Designing a minibinder for a G5 domain-containing protein

How can one small protein satisfy exposed backbone groups, cover nonpolar side chains and accommodate a mixture of charges? This site on a G5 domain-containing protein from the Patescibacteria group poses all three problems. The starting binder has 86 residues, with three helices and a final strand that pairs with a target strand. Every structure and every verdict on binding here comes from computation, not measurement.

Target sequence: MNGILIAPNEEFSLLEALGSVDGEHGYKQELVIKGDRTIPEYGGGLCQIGTTTFRAALRSGLPITQRRNHSYRVVYYEPAGMDATIYNPSPDMRFVNDTGYYILFTTRIEGDDLIFEFYGTKDGREVKIDPDPPAIYNVTSSGEPRYIETDELAPGVKKKVESSHKGADTYFKYTVTYPNGEVKEQDFYSHYVAWPEVWLIGRQPTTTPEVITDDNQNSPPL

Starting binder: MSLKELIEKTADEIRSLFEKIANTDDPEERKRLRAEAREAFDEFFDYARRLRKEDPGSAPFVEEQIEKIFGPGGKQPFVIIIVARI

Predicted starting complex, target first:
Amino acid sequence: MNGILIAPNEEFSLLEALGSVDGEHGYKQELVIKGDRTIPEYGGGLCQIGTTTFRAALRSGLPITQRRNHSYRVVYYEPAGMDATIYNPSPDMRFVNDTGYYILFTTRIEGDDLIFEFYGTKDGREVKIDPDPPAIYNVTSSGEPRYIETDELAPGVKKKVESSHKGADTYFKYTVTYPNGEVKEQDFYSHYVAWPEVWLIGRQPTTTPEVITDDNQNSPPL
Amino acid sequence: MSLKELIEKTADEIRSLFEKIANTDDPEERKRLRAEAREAFDEFFDYARRLRKEDPGSAPFVEEQIEKIFGPGGKQPFVIIIVARI
Repeated sequence: MNGILIAPNEEFSLLEALGSVDGEHGYKQELVIKGDRTIPEYGGGLCQIGTTTFRAALRSGLPITQRRNHSYRVVYYEPAGMDATIYNPSPDMRFVNDTGYYILFTTRIEGDDLIFEFYGTKDGREVKIDPDPPAIYNVTSSGEPRYIETDELAPGVKKKVESSHKGADTYFKYTVTYPNGEVKEQDFYSHYVAWPEVWLIGRQPTTTPEVITDDNQNSPPL
Repeated sequence: MSLKELIEKTADEIRSLFEKIANTDDPEERKRLRAEAREAFDEFFDYARRLRKEDPGSAPFVEEQIEKIFGPGGKQPFVIIIVARI
């Protein structure tokens, strides 16, 4: 169980934090996750960490200084507009601890779970996310399904390998009201690209025999 | 001293250091106290890791001690737990 202290007025970098535990546990190297067909994003475990850190910072009312949404909507990270992807060295997930208190960030593995904890001290600030969930607009179709022929399936057999994702834009306003009455706002816009449904289909055998006109038996075999 | 007693002692030390840091105006003293708090946290987590191996049911005790660190002077702690990725 290792932890990172975030001092008052210090900027937290998730990529730096993940790197700082790397040598002790090989943690960063163990976060490389094989692609899951239900979550087609490269580095899926890192994206889960980015998303959960972003949402923790929002719930805590901390100023967000760096965030990037995923390229397309992923059902696993709903609601749309509240995800954050990370990839070393960029993009990163960053926030400032503008409380008068320390924040502790800890990580641990229990069985198949990666557990993140933030510990801090309440300073009486209030948080509003509006709309919640984020507004969705400019919805675009995923288009026609895409079919890719393969020899790995029996002829005519179909197997879905990618789910479709509609394109969309999202918006929410993040408002923090401090105990002294000061109000700070941030606007979060996200753009998601449409993605078609993708199927593999077993290649059909040729139904017309090919006639070979070359009678030379000395031709090399293939 | 048991691992639980060591954890309780280092938690008390860290809480005391946080109060000193909050009340100092001297940048050099603050830097020194922050380094001392970091060292005390490293000790705390070493004891906590060893206790977890010895007593797998010890997580609630360790969490309670961490919360005491973040509730100095009667302030309320917050805890956000996020479970991710299989």

Each variant is made by mutating the incumbent, the best binder so far, and is compared with it.

1. Q: Binder Phe45 rests against target Met1, Gly3, Leu104 and Thr106. In the binder's strand, Ile81 touches target Glu117, and Ala84 shares a backbone hydrogen bond with target Leu114. What does F45N+I81L+A84G do to the interaction? A: It greatly loosens the predicted interaction, and the starting design stays. No reliable pose emerges. Losing an aromatic ring and making the strand more flexible could both hurt, but no single mutation can be blamed.

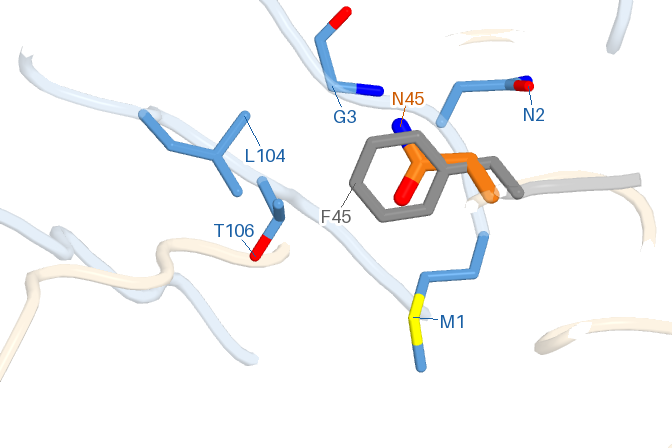
F45N, with the variant laid onto the earlier pose, shows the old side chain in gray, the new one in orange, and target residues including Leu104 and Thr106 in blue. The close-ups each come from a single predicted structure, whose polar contacts are dashed; the discussion ignores those that don't recur across predictions.

2. Q: Binder Arg38 grazes target Leu5, Ile80 touches target Ala56 and pairs with the backbone of target Phe118, and Ile86 meets target Asp112. True or false: with R38E+I80V+I86R, the binder no longer binds as well. A: False; it is predicted to bind better and becomes the incumbent. Glu38 contacts target Ile4 and Leu5, hydrogen-bonding to the latter's backbone. Val80 adds target Arg59 and Ser60, while Arg86 touches target Tyr27 and pairs with the backbone of target Asp112. Binder Arg34 also gains a salt bridge to target Glu10. The new polar bonds may help, though credit cannot be divided among the mutations.

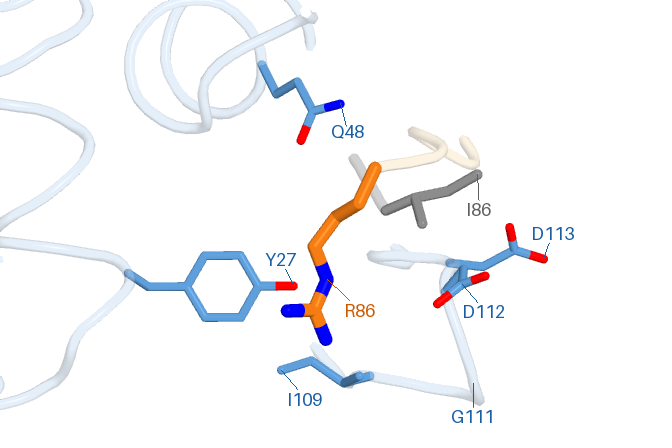
I86R is shown with target residues including Tyr27, Gln48 and Asp112.

3. Q: Binder Phe45, in the second helix, now lies against target Leu104 and Tyr119. Does F45L push affinity up or down? A: Down, in the prediction, so it is dropped. Leu45 touches target Thr106 and Tyr119 but misses Leu104. A smaller aliphatic group probably covers this patch less well than a flat ring.

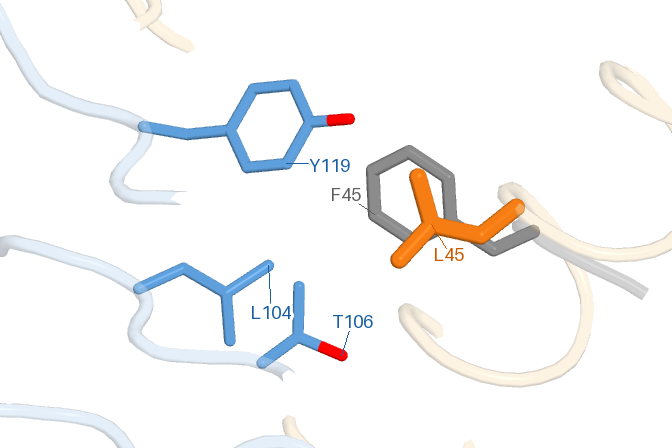
F45L is shown with target Leu104, Thr106 and Tyr119.

4. Q: Were the binder to carry F45M, replacing the same ring beside target Leu104 and Tyr119, how would it fare? A: Likely far worse than the incumbent, which stays. The model cannot place this variant with confidence. Together with the leucine result, this suggests that the position needs phenylalanine's shape as well as its hydrophobicity.

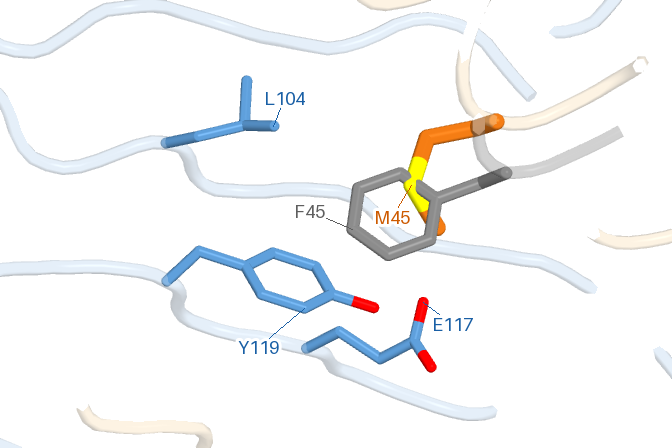
F45M is shown with target Leu104, Glu117 and Tyr119.

5. Q: Binder Ile66, in the third helix, leans on target Tyr119. Describe the change in predicted affinity resulting from I66L. A: Predicted affinity holds about steady, and Ile66 is kept. Leu66 touches the same tyrosine, so either isomer seems able to supply this nonpolar contact.

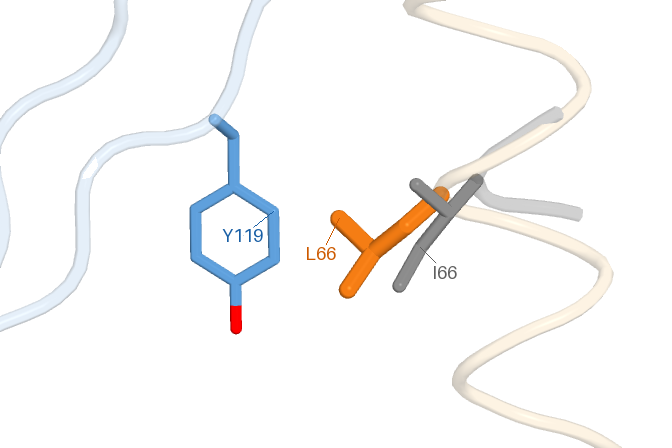
I66L is shown with target Tyr119.

6. Q: Binder Phe70, also in the third helix, covers target Tyr119 and Gly120 and makes a backbone hydrogen bond to target Thr121. Say what F70N does to the interaction. A: It loosens the predicted interaction severely and is discarded. No dependable pose is found. A small polar amide probably cannot replace the ring's broad nonpolar surface.

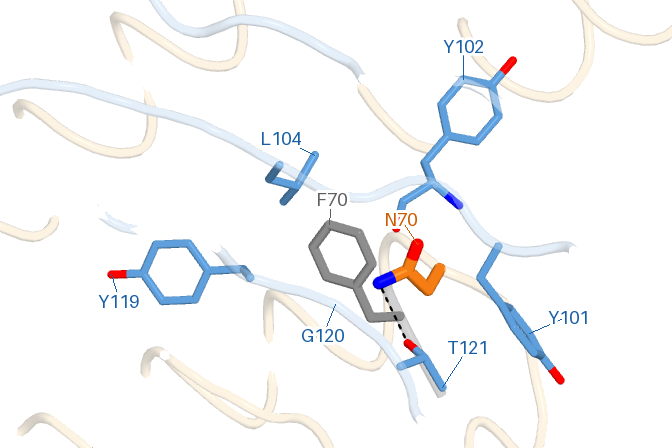
F70N is shown with target residues including Leu104, Tyr119, Gly120 and Thr121.

7. Q: Ile81, in the binder's strand, sits against target Glu117. True or false: with I81R, the binder binds less well than the incumbent. A: False; predicted binding improves, and I81R is carried forward. Arg81 contacts target Ile115 and Glu117 and forms a salt bridge with the glutamate. That pairing appears to outweigh the nearby positive charge of target Arg108.

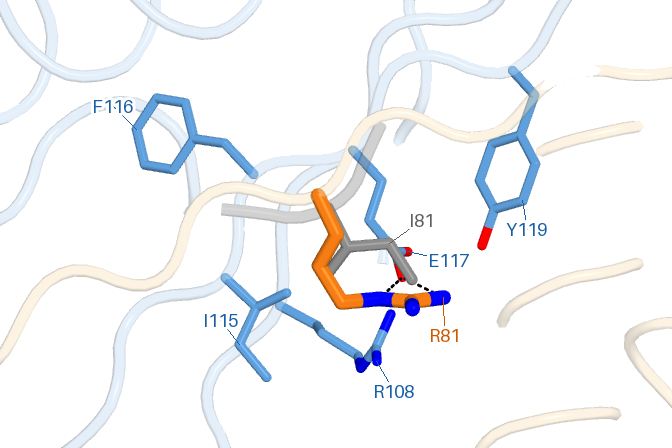
I81R is shown with target residues including Arg108, Ile115 and Glu117.

8. Q: Binder Ala84 touches target Gln48 and pairs with the backbone of target Leu114. In your opinion, does A84N move affinity up or down? A: Neither, the prediction suggests, so alanine stays. Asn84 keeps those contacts and adds a hydrogen bond to target Thr52. The bond may only repay the cost of stripping water from the amide.

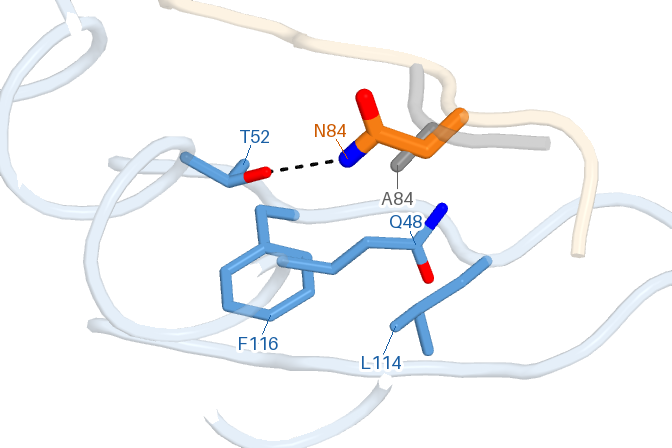
A84N is shown with target Gln48, Thr52, Leu114 and Phe116.

9. Q: How would the binder fare with A84E, replacing the same alanine beside target Gln48 and Leu114? A: Likely on par with the incumbent, which is retained. Glu84 loses contact with target Gln48 but preserves the backbone bond to target Leu114. The glutamine contact therefore seems dispensable.

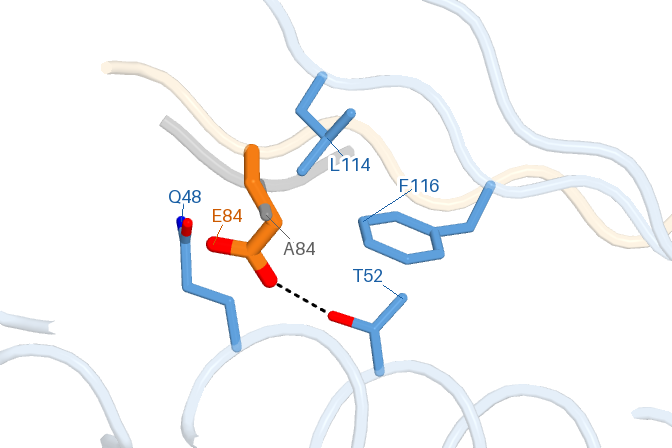
A84E is shown with target Gln48, Thr52, Leu114 and Phe116.

10. Q: Binder Glu38, in the second helix, rests on target Leu5. How does predicted affinity change with E38W? A: Predicted affinity falls, and Glu38 remains. Trp38 still touches target Leu5 and also reaches target His25, so the contacts do not explain the loss. The bulky ring may simply fit this spot poorly.

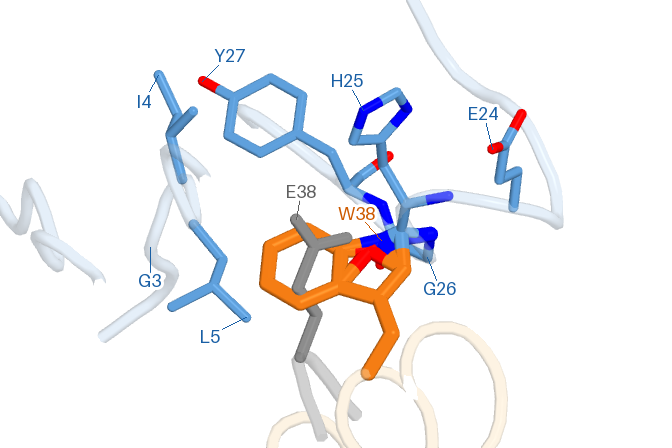
E38W is shown with target residues including Ile4, Leu5 and His25.

11. Q: Binder Ala84 still meets target Gln48 and the backbone of target Leu114. What does A84I do to the interaction? A: It loosens the modelled interaction and is not kept. Ile84 adds target Gly45 and Phe116, but binder Val80 loses target Arg59 and Ser60, and binder Ile82 trades packing against target Arg55 for Phe116. Since asparagine and glutamate are tolerated, branching next to the backbone may disturb the strand more than size does.

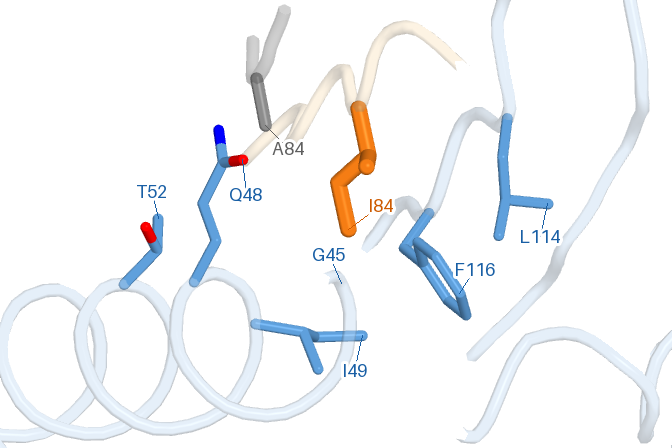
A84I is shown with target residues including Gly45, Gln48, Leu114 and Phe116.

12. Q: Pro77 begins the binder's strand and only brushes target Gly120, Thr121 and Lys122. True or false: with P77M, the binder no longer matches the incumbent's affinity because it binds less well. A: False; it is predicted to bind better and takes over as incumbent. Met77 makes only glancing contact with target Tyr119, Gly120 and Lys122, which does not account for the gain. Removing proline's backbone constraint may let the strand settle more easily.

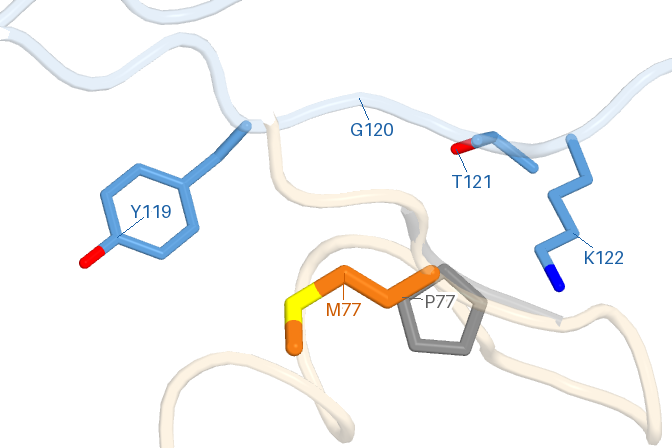
P77M is shown with target Tyr119, Gly120, Thr121 and Lys122.

13. Q: Binder Ile82 nestles against Thr52, Arg55, Ala56 and Arg59 of a target helix while pairing with the backbone of target Phe116. Would you expect I82L to push affinity up or down? A: Down, as computed, so Ile82 stays. Leu82 keeps the same partners, leaving the cause unclear, although binder Asp42 loses contact with target Asn2. Isoleucine's shape or stronger preference for strands may matter.

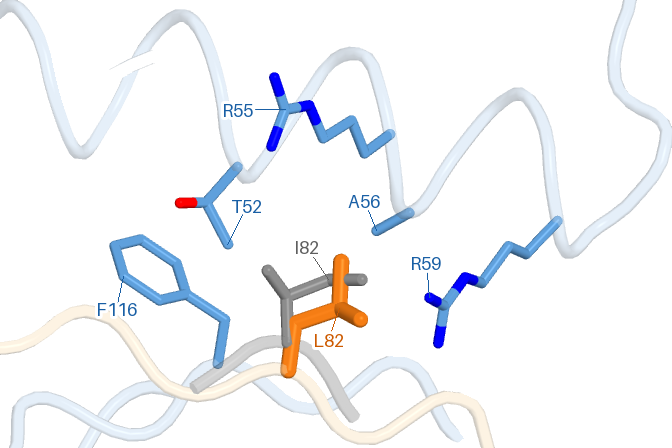
I82L is shown with target Thr52, Arg55, Ala56, Arg59 and Phe116.

14. Q: Binder Arg52, in the second helix, forms a salt bridge with target Glu110 near target Arg108. Binder Ala84 meets target Gln48 and Leu114, while binder Arg85 makes backbone hydrogen bonds to target Gln48 and Tyr76 and a salt bridge with target Asp113. How would R52I+A84V+R85K fare? A: Likely far worse, and the incumbent stands. Ile52 has no lasting contact, Val84 switches its backbone bond from target Leu114 to Asp112, and Lys85 merely touches target Asp112. Lost salt bridges and altered strand pairing are plausible causes, but their effects cannot be separated.

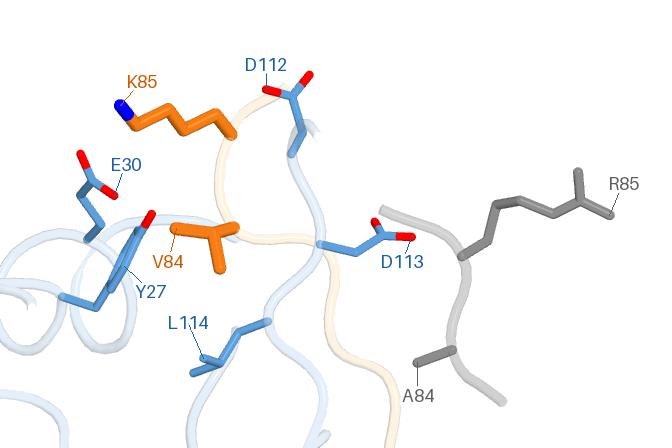
A84V+R85K is shown with target residues including Asp112, Asp113 and Leu114, with the old binder laid onto the new pose.

15. Q: Binder Thr10, in the first helix, has no persistent target contact. Binder Gln76, in a loop, touches target Lys122 and pairs with its backbone, and binder Ile82 meets the target helix and Phe116. Describe the change in predicted affinity from T10A+Q76E+I82L. A: Predicted affinity falls, and none is adopted. Ala10 stays out of contact, Glu76 adds a salt bridge to target Lys122, and Leu82 keeps the existing partners. I82L is unfavorable alone, so it may be responsible here too.

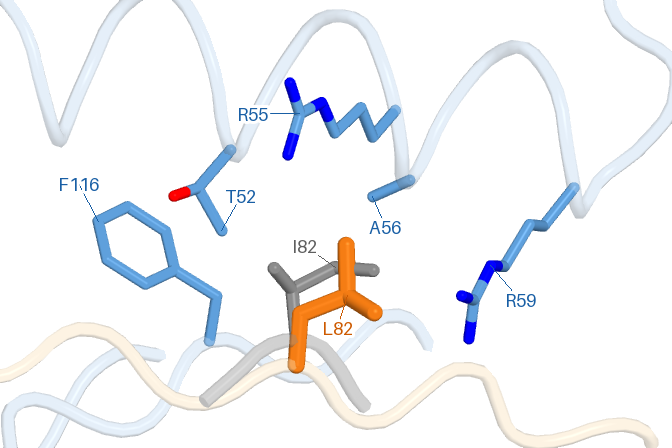
I82L is shown in this variant beside target Thr52, Arg55, Ala56, Arg59 and Phe116.

16. Q: Binder Lys75, in the loop, touches target Tyr101 and Thr121. In the binder's strand, Phe78 lies among target Ser60, Ile103 and Phe118 through Lys122, and Val80 meets target Ala56, Arg59, Ser60 and Phe118. Say what K75V+F78L+V80Y does to the interaction. A: It loosens the predicted interaction sharply and is rejected. The pose shifts, the new residues scarcely reach the target, and backbone bonds to target Phe118, Gly120 and Lys122 disappear. Shrinking one well-packed side chain while enlarging another may unseat the strand, though no mutation is isolated.

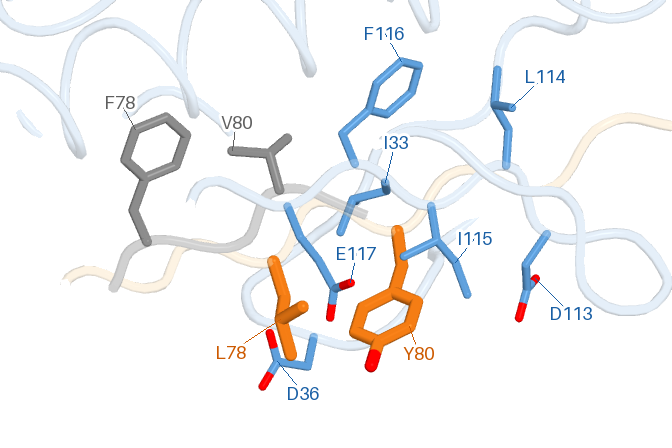
F78L+V80Y is shown with target residues including Ile115, Phe116 and Glu117, with the old binder laid onto the new pose.

17. Q: Binder Phe18, in the first helix, contacts target Leu5 and Tyr102. True or false: with F18V, the binder no longer binds as well as the incumbent. A: True; it is predicted to bind far less well, and Phe18 stays. Val18 makes no sustained target contact, probably because it is too short to span the gap.

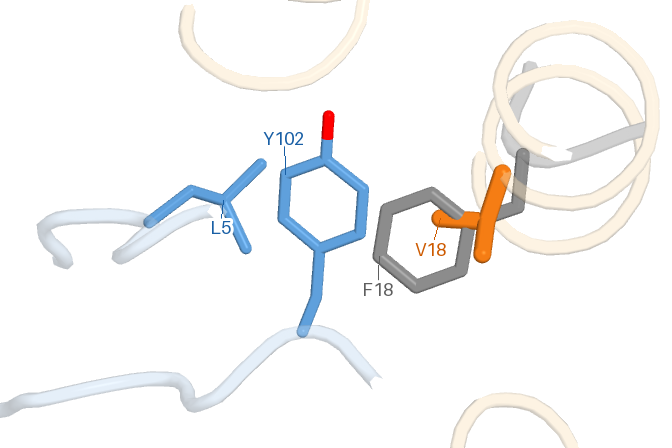
F18V is shown with target Leu5 and Tyr102.

The best design overall carries R38E+P77M+I80V+I81R+I86R. It is predicted to bind far better than the start, and its interface is modelled with confidence.

Final binder: MSLKELIEKTADEIRSLFEKIANTDDPEERKRLRAEAEEAFDEFFDYARRLRKEDPGSAPFVEEQIEKIFGPGGKQMFVVRIVARR

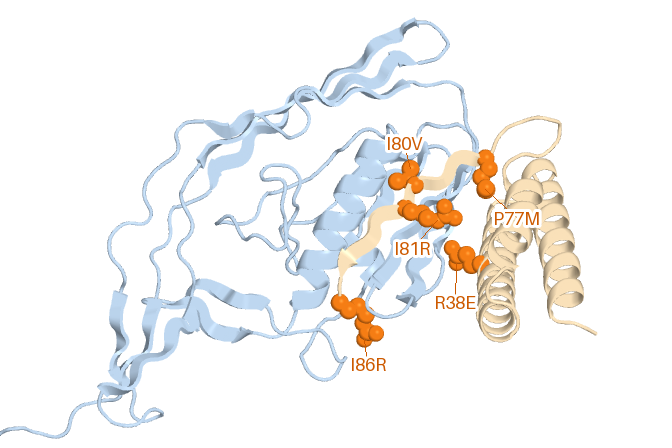
The final complex shows the target in pale blue and the binder in pale orange, with side chains that differ from the start as orange spheres.

On the binder's helices, the predictions favor phenylalanine at positions 18, 45 and 70, covering target Leu5, Tyr102, Leu104 and Tyr119. Binder position 66 accepts isoleucine or leucine. They also favor a binder strand whose backbone pairs along the target from Asp112 to Lys122. In the best design, binder Phe78, Val80 and Ile82 supply nonpolar packing toward the target helix, methionine replaces proline at 77, and position 84 holds alanine, with asparagine or glutamate tolerated.

Around this core, the predictions favor complementary charges, most clearly binder Arg81 opposite target Glu117. Binder Arg34, Arg52 and Arg85 pair with target Glu10, Glu110 and Asp113 respectively, and binder Glu38 bonds to the backbone of target Leu5. The predictions argue against replacing those helical phenylalanines with smaller or polar residues, against tryptophan at 38, leucine at 82 or isoleucine at 84, and against combinations that disturb the strand's backbone pairing.